# Editing a minibinder against ribosomal silencing factor RsfS

The target was the ribosomal silencing factor RsfS from Clostridia: MTPEQTLEAIVRAADSKKARDITAIRVFEQTTLTDYFVVMTGTSTTHIRALSEEIELKLKREHEVVPHHIEGITSNWILMDYTSVVVHIFLEEARELYAIERLWSDAQKVDVEPYLVKKEEEAK

The starting binder was: MSEVEKALEEMKERNKKKLRRYLKEVWPEISDEEDKEYLKRFVEYLLRKLDERTEELEKEYREAARQ

Modelled complex:
């Protein structure tokens, strides 16, 4: 799969499991670390674990892609390294504290809206 | 060393400085000593990945140049 196909699969899986605030950042011009970073928010430690499991399951079943590395950095932060895409799953407070997105503030954000499943308007 | 390899090495060194600065800036915001250690390990992981990925690109360039 291309890096863009991998990115799409990750975002679709995360969205299907209700990840919040999914941000993708295109970094291949700024670093050799990876092509994309993806950052998202879960609502609880149980939820971020479920997001990680859904991403891993969907990518393996539907695309036969496995991560190079998965690590619970803290109980509030999971890293999934898909080589060309690195995924960060945070609780909101951890996302704000670690501010990983600031590292790449000079990079272009990717419009992930096309990858999201259309939903009925939710009551707020 | 070729122009491409020199550019890749310079990018790698800039990114290493950026990662180390990031660690230094976030470190005082963390109150839990275990979380500080986990952040350090995360930064060390990225530093290793940067070295490995940069070397891979340099090898690919050298292979293409021979062909």
């Amino acid at each position: 799969m291309t890096p863009e196909q991998t990115l799409e699969a990750i975002v679709r899986a995360a969205d299907s499991k209700k990840a919040r605030d999914i941000t993708a950042i295109r970094v291949f011009e700024q670093t050799t670390l990876t092509d994309y970073f993806v950052v998202m928010t879960g609502t609880s430690t149980t939820h971020i674990r479920a997001l990680s499991e859904e991403i891993e399951l969907k990518l393996k079943r539907e695309h036969e892609v496995v991560p190079h590395h998965i690590e619970g950095i803290t109980s509030n932060w999971i890293l999934m390294d898909y080589t060309s895409v690195v995924v960060h799953i945070f609780l909101e407070e951890a996302r704000e504290l670690y501010a990983i997105e600031r590292l790449w503030s000079d990079a272009q954000k990717v419009d992930v809206e096309p990858y999201l499943v259309k939903k009925e308007e939710e009551a707020k | 060393m070729s122009e491409v390899e020199k550019a890749l090495e310079e990018m790698k060194e800039r990114n290493k400085k950026k990662l180390r600065r990031y660690l230094k800036e976030v470190w005082p915001e963390i109150s839990d000593e275990e979380d500080k250690e986990y952040l350090k390990r995360f930064v060390e992981y990225l530093l290793r990945k940067l070295d490995e990925r940069t070397e891979e690109l340099e090898k690919e360039y050298r292979e293409a140049a021979r062909q």

All structures and binding outcomes described here were computed, not measured.

1. We began with Glu29Asp+Leu50Ala. Binder Glu29, in the first helix, grazed target Leu97, while Leu50, in the second, rested against target Leu33. The prediction flagged a large affinity loss, so the starting design remained the current lead. Both contacts survived, but binder Asn15 lost its hydrogen bond to the backbone of target Gln30. Alanine may have filled the space poorly, although neither edit was tested alone.

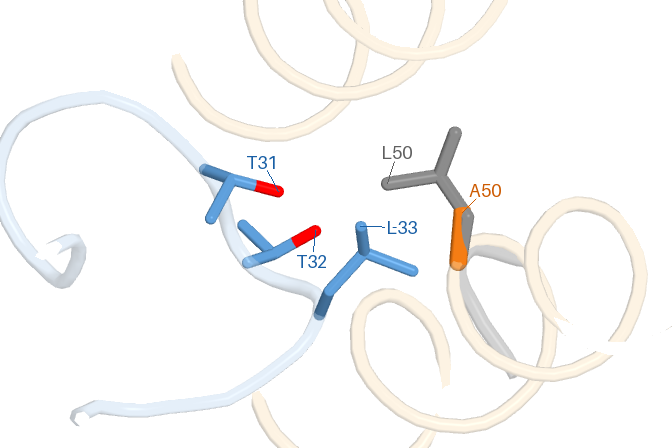
Leu50Ala beside target Thr31, Thr32 and Leu33, with the old side chain gray, the new one orange and target residues blue. Dashes in these pictures mark polar contacts in a single prediction; the description keeps to bonds found in a majority of the models.

2. Thr54Leu replaced a second-helix threonine that hydrogen-bonded to target Thr32. This binder was predicted to underperform the current lead by a wide margin and was dropped. Leucine made no lasting target contact, suggesting that this site suited a small polar side chain.

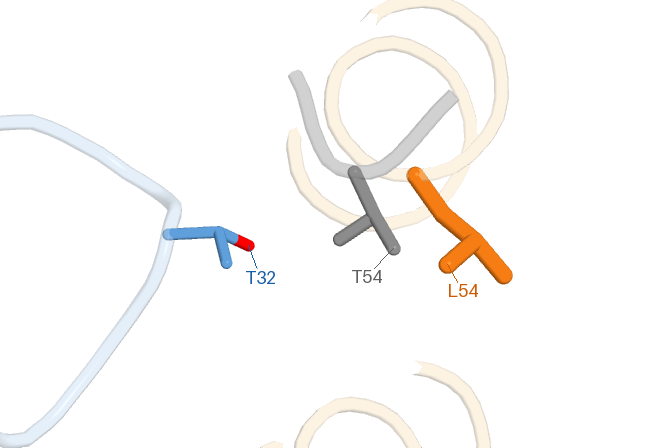
Thr54Leu beside target Thr32.

3. Tyr38Arg changed a second-helix residue lying against target Ile73 and Thr74. For this variant, predicted binding improved, and it became the current lead. Arginine kept both contacts, and binder Tyr45 gained one with target Leu79. A flexible, positive side chain may have suited a surface that included the acidic target Glu71.

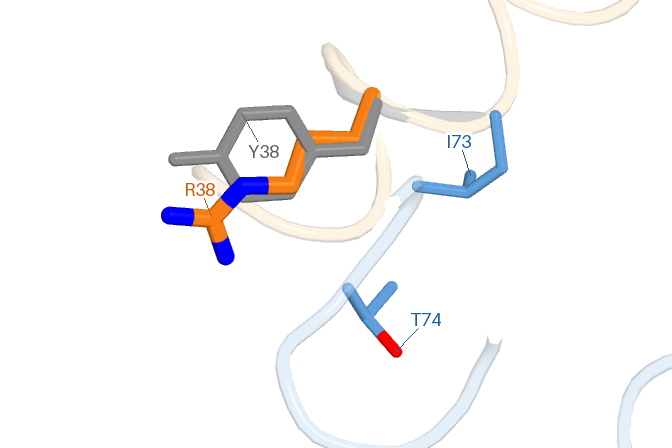
Tyr38Arg with target Ile73 and Thr74.

4. Leu50Phe put a ring in place of the leucine against target Leu33. The calculation flagged an affinity loss, and the edit was discarded. Phenylalanine only brushed target Thr31 and Leu33, while binder Lys18, Arg38 and Phe42 lost contacts elsewhere. The ring may have shifted how the helices sat.

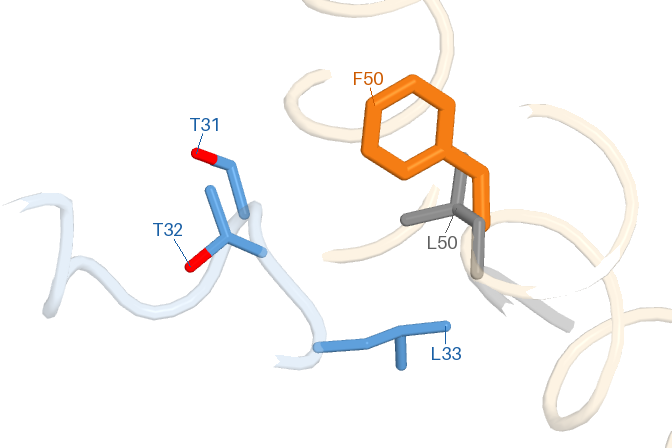
Leu50Phe with target Thr31, Thr32 and Leu33.

5. Asn15His altered a first-helix residue that hydrogen-bonded to target Thr31 and the backbone of Gln30. The binder was expected to underperform the current lead and was set aside. Histidine touched target Thr31 and Trp104 but made neither bond. Its ring was perhaps too bulky to bond well with Thr31.

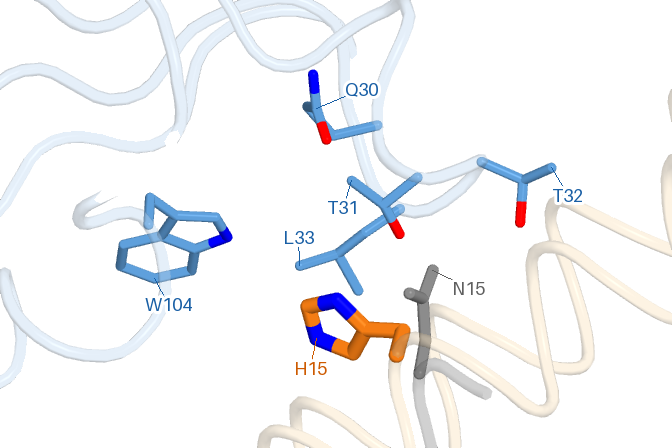
Asn15His with target Gln30, Thr31 and Trp104.

6. Next came Ile30Thr+Phe42Tyr. Ile30, in the binder's loop, touched target Tyr98, and Phe42, in its second helix, sat among target Ile73, Trp77, His88 and Ile100. Modelled binding deteriorated, and neither edit was kept. Thr30 only skimmed target Leu97 and Tyr98, while Tyr42 hydrogen-bonded to His88 but left both isoleucines. Either edit may have put too much polarity on a greasy surface.

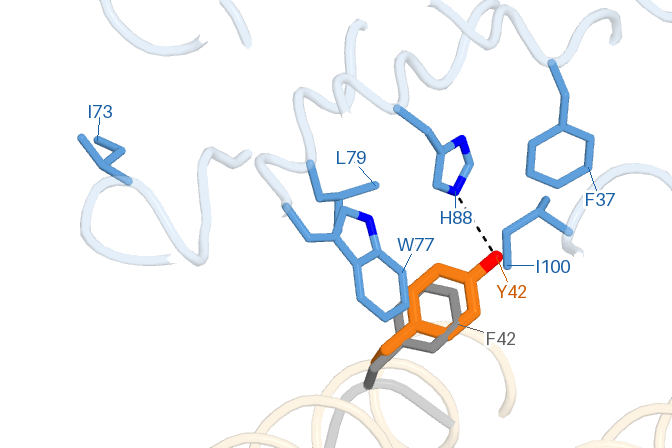
Phe42Tyr among target Ile73, Trp77, Leu79, His88 and Ile100.

7. Leu50Tyr returned to the leucine resting on target Leu33. It drew a flag for a large predicted affinity loss and was dropped. Tyrosine still reached Leu33, but binder Met11, Arg38 and Phe42 lost contacts. As with phenylalanine, accommodating a ring seemed to disturb the wider interface.

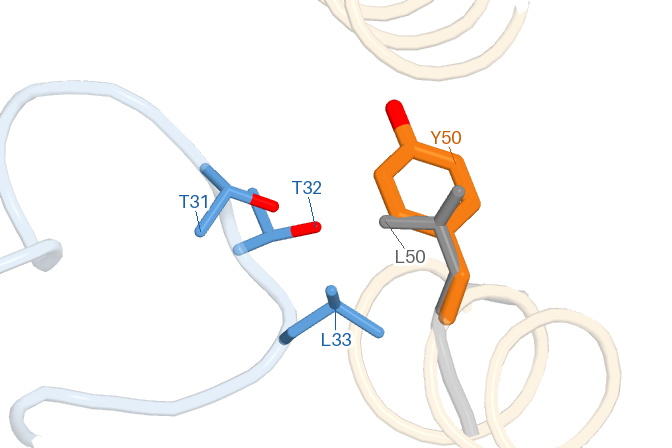
Leu50Tyr with target Thr31, Thr32 and Leu33.

8. Lys18Met replaced a first-helix lysine that touched target Leu103 and formed a salt bridge with Asp106. The binder roughly matched the current lead in predicted binding, so lysine stayed. Methionine lay against target Leu103 and Trp104, and the added nonpolar contact may have offset the missing salt bridge.

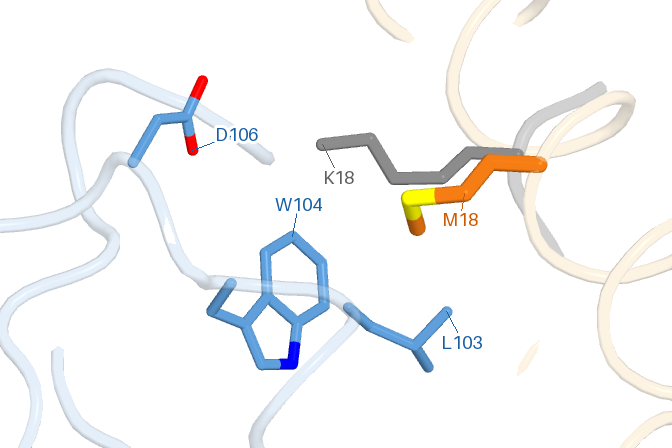
Lys18Met with target Leu103, Trp104 and Asp106.

9. Tyr22Phe+Tyr45Arg changed a tyrosine on each helix. Binder Tyr22 contacted target Tyr98, Ile100 and Leu103 and hydrogen-bonded to the Tyr98 backbone. Binder Tyr45 touched target His69 and Leu79 and hydrogen-bonded to Asp81. Predicted binding deteriorated sharply, and the pair was discarded. The binder could not be placed reliably on the target, so there were no new contacts to interpret.

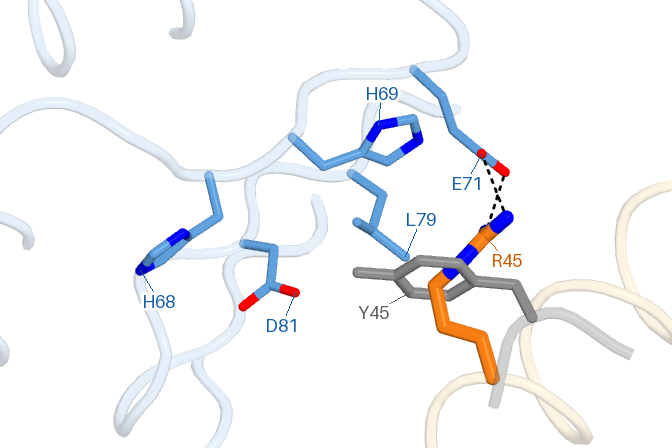
Tyr45Arg with target His69, Leu79 and Asp81.

10. Arg38Leu+Thr54Ser replaced the arginine against target Ile73 and Thr74 and the threonine bonded to target Thr32. A large affinity loss was predicted, and the current lead stood. Yet leucine kept both contacts and serine kept the hydrogen bond, so the contacts did not explain the result. Arginine's charge or threonine's methyl group might have mattered.

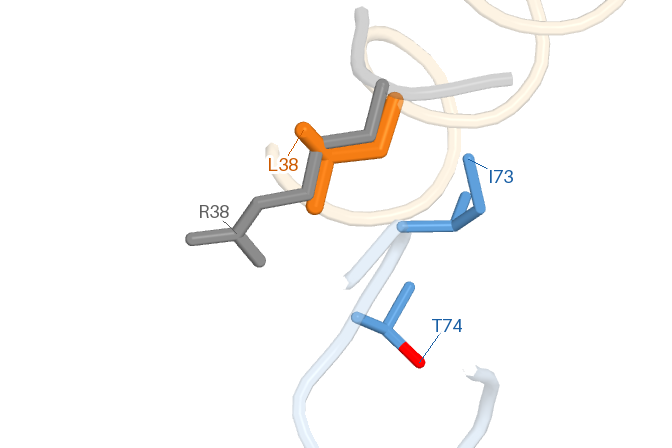
Arg38Leu with target Ile73 and Thr74.

11. Arg53Ile changed a second-helix arginine that leaned on target Thr32 and hydrogen-bonded to its backbone. This binder was computed to underperform the current lead and was not kept. Isoleucine touched target Leu33 instead, and several first-helix contacts rearranged. The site probably favored arginine's reach and polar tip.

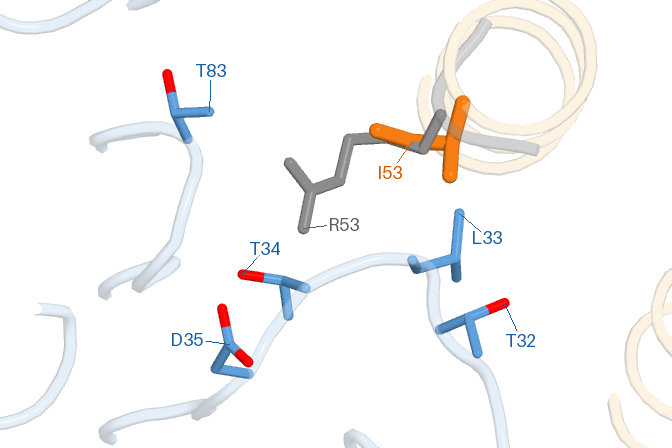
Arg53Ile with target Thr32, Leu33, Asp35 and Thr83.

12. Asn15Thr revisited the asparagine bonded to target Thr31 and the Gln30 backbone. For this variant, modelled binding improved, and it became the current lead, carrying Tyr38Arg with it. Threonine gave up the Gln30 bond but, unlike histidine, kept the one to Thr31. Binder Met11 and Leu50 also gained contact with target Thr32, so the compact side chain may have let that target loop settle closer.

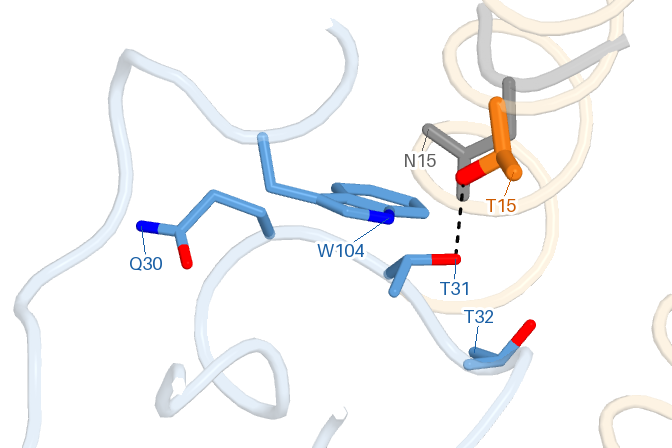
Asn15Thr with target Gln30, Thr31, Thr32 and Trp104.

13. Met11Phe replaced a first-helix methionine lying along target Gln30, Thr31 and Thr32. The prediction flagged a steep affinity loss, and methionine stayed. Phenylalanine merely grazed target Glu29 and Gln30, and binder Leu50 lost touch with Thr32. A rigid ring probably could not follow the loop as the flexible chain had.

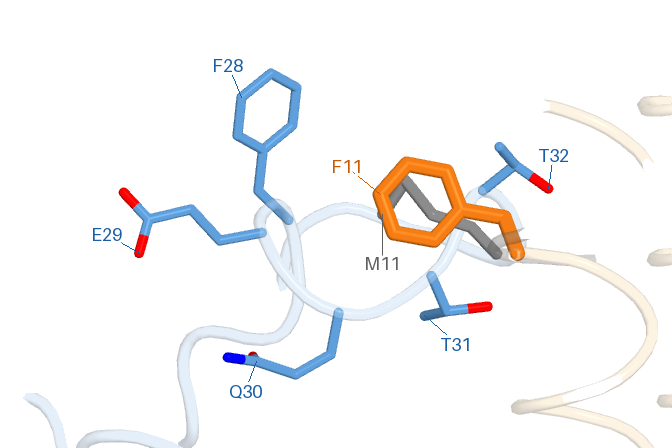
Met11Phe beside target Phe28 through Thr32.

14. Lys12Arg+Asp35Leu involved only light contacts: binder Lys12, in the first helix, brushed target Thr32, and binder Asp35, in the second, brushed target Thr74 and Tyr98. Predicted binding deteriorated, and both edits were dropped. Arg12 found no stable partner, and Leu35 skimmed target Asn76 and Tyr98. These small changes offered no clear explanation.

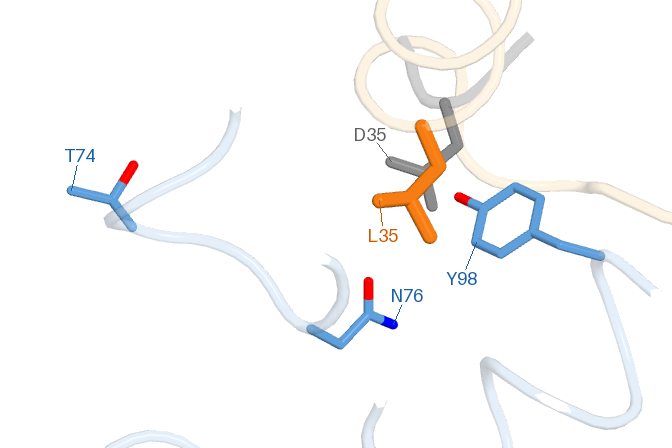
Asp35Leu with target Thr74, Asn76 and Tyr98.

15. Thr54Leu came up again, now alongside Thr15 and Arg38, with the original threonine still bonded to target Thr32. The binder was predicted to fall far short of the current lead and was discarded. Leucine again found no steady partner, and binder Arg53 lost a salt bridge with target Asp35. The repeat strengthened the case that the hydroxyl mattered.

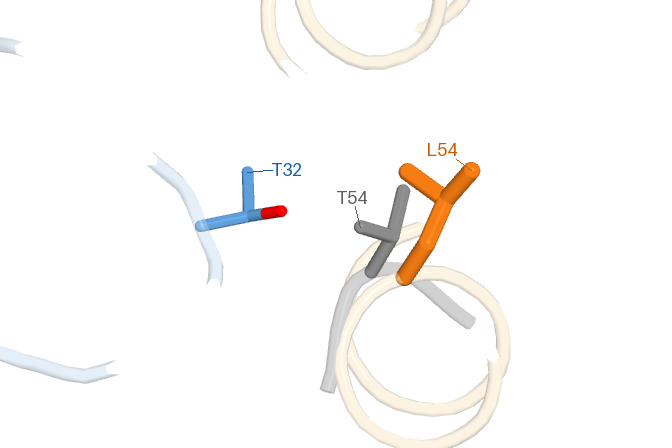
Thr54Leu next to target Thr32.

16. Leu50Tyr also recurred, with the leucine now touching both target Thr32 and Leu33. The computed affinity loss was large, so leucine stayed. Tyrosine kept both contacts, but binder Tyr22 no longer rested on target Tyr98, binder Leu39 left target Trp77, and binder Arg53 lost its salt bridge. Again, the cost of extra bulk seemed to fall elsewhere.

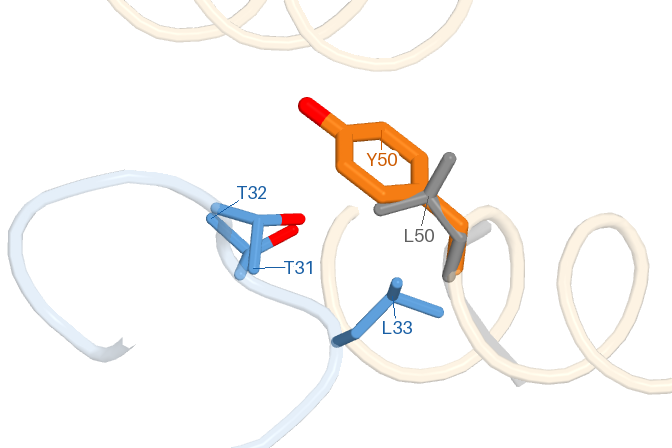
Leu50Tyr next to target Thr31, Thr32 and Leu33.

17. Tyr45His changed the tyrosine that lay across target His69, Leu79 and Asp81 and hydrogen-bonded to Asp81. This binder was expected to underperform the current lead and was set aside. Histidine kept the bond and the His69 contact but lost the other packing, suggesting that the larger ring contributed in its own right.

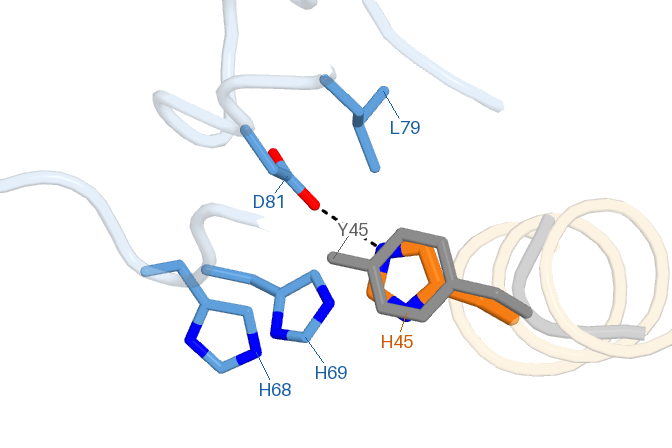
Tyr45His with target His68, His69, Leu79 and Asp81.

18. Tyr22Leu+Lys49His replaced the tyrosine bonded to the target Tyr98 backbone and a second-helix lysine that touched target Leu33, paired with Asp81 and bonded to the Thr83 backbone. Modelled binding deteriorated greatly, and neither edit was kept. Leu22 lost the hydrogen bond and contact with target Ile100, while His49 only brushed Leu33 and Asp81. Either loss of polar anchoring could have been responsible.

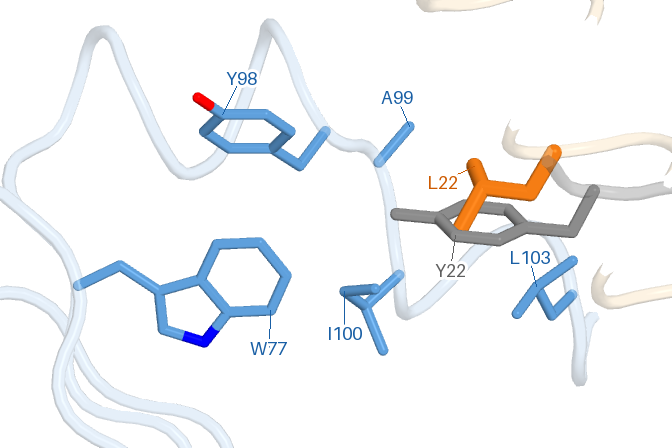
Tyr22Leu with target Tyr98, Ile100 and Leu103.

19. Leu46Met+Glu52Arg changed two second-helix residues: Leu46 touched target Leu33, and Glu52 had no consistent target partner. The prediction flagged an affinity gain, and this variant became the current lead. Met46 stayed on Leu33, and Arg52 grazed target His68 and Asp81. Binder Asp35 gained hydrogen bonds to target Tyr98, and binder Arg38 reached target Glu71. Methionine's flexibility or the charge reversal near Asp81 may have helped, but their effects could not be separated.

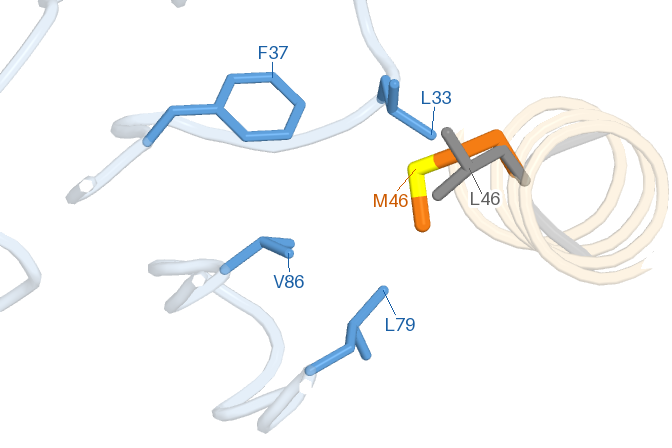
Leu46Met with target Leu33, Phe37, Leu79 and Val86.

The best design overall carried Asn15Thr+Tyr38Arg+Leu46Met+Glu52Arg. It was predicted to bind far better than the starting design, with a confidently modelled interface.

Its sequence was: MSEVEKALEEMKERTKKKLRRYLKEVWPEISDEEDKERLKRFVEYMLRKLDRRTEELEKEYREAARQ

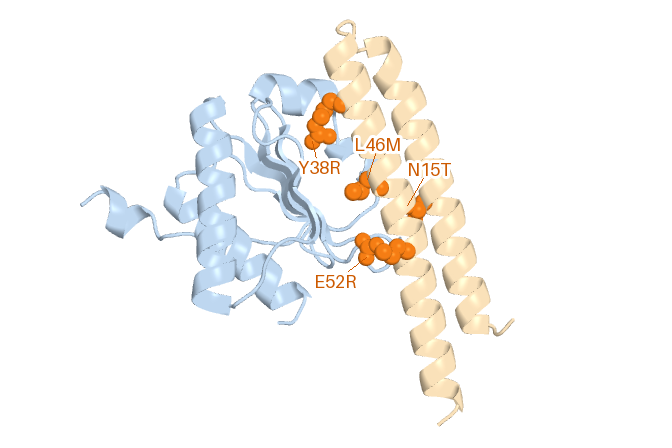
The final complex, with the target pale blue, the binder pale orange and side chains that differ from the start as orange spheres.

So what did this target want from a binder? Along the target loop from Gln30 to Leu33, the predictions favored a close fit: flexible methionine at binder position 11, small hydrogen-bonding threonines at 15 and 54, and leucine at 50. They also preferred arginine at 53, within reach of target Asp35.

Across the target's strands, the favored design combined aromatic packing with positive charge. Binder Phe42 sat on target Trp77, Leu79 and His88, binder Tyr45 and Lys49 engaged target Asp81, and binder Arg38 and Arg41 met target Glu71. Binder Tyr22 held the helical patch around target Tyr98. Support for binder Tyr22, Phe42, Met46, Lys49 and Arg52 came only from paired edits, and Arg41 was never varied.

The predictions argued most strongly against phenylalanine at binder position 11, tyrosine at 50 and leucine at 54. They also disfavored phenylalanine at 50, histidine at 15 or 45, and isoleucine at 53.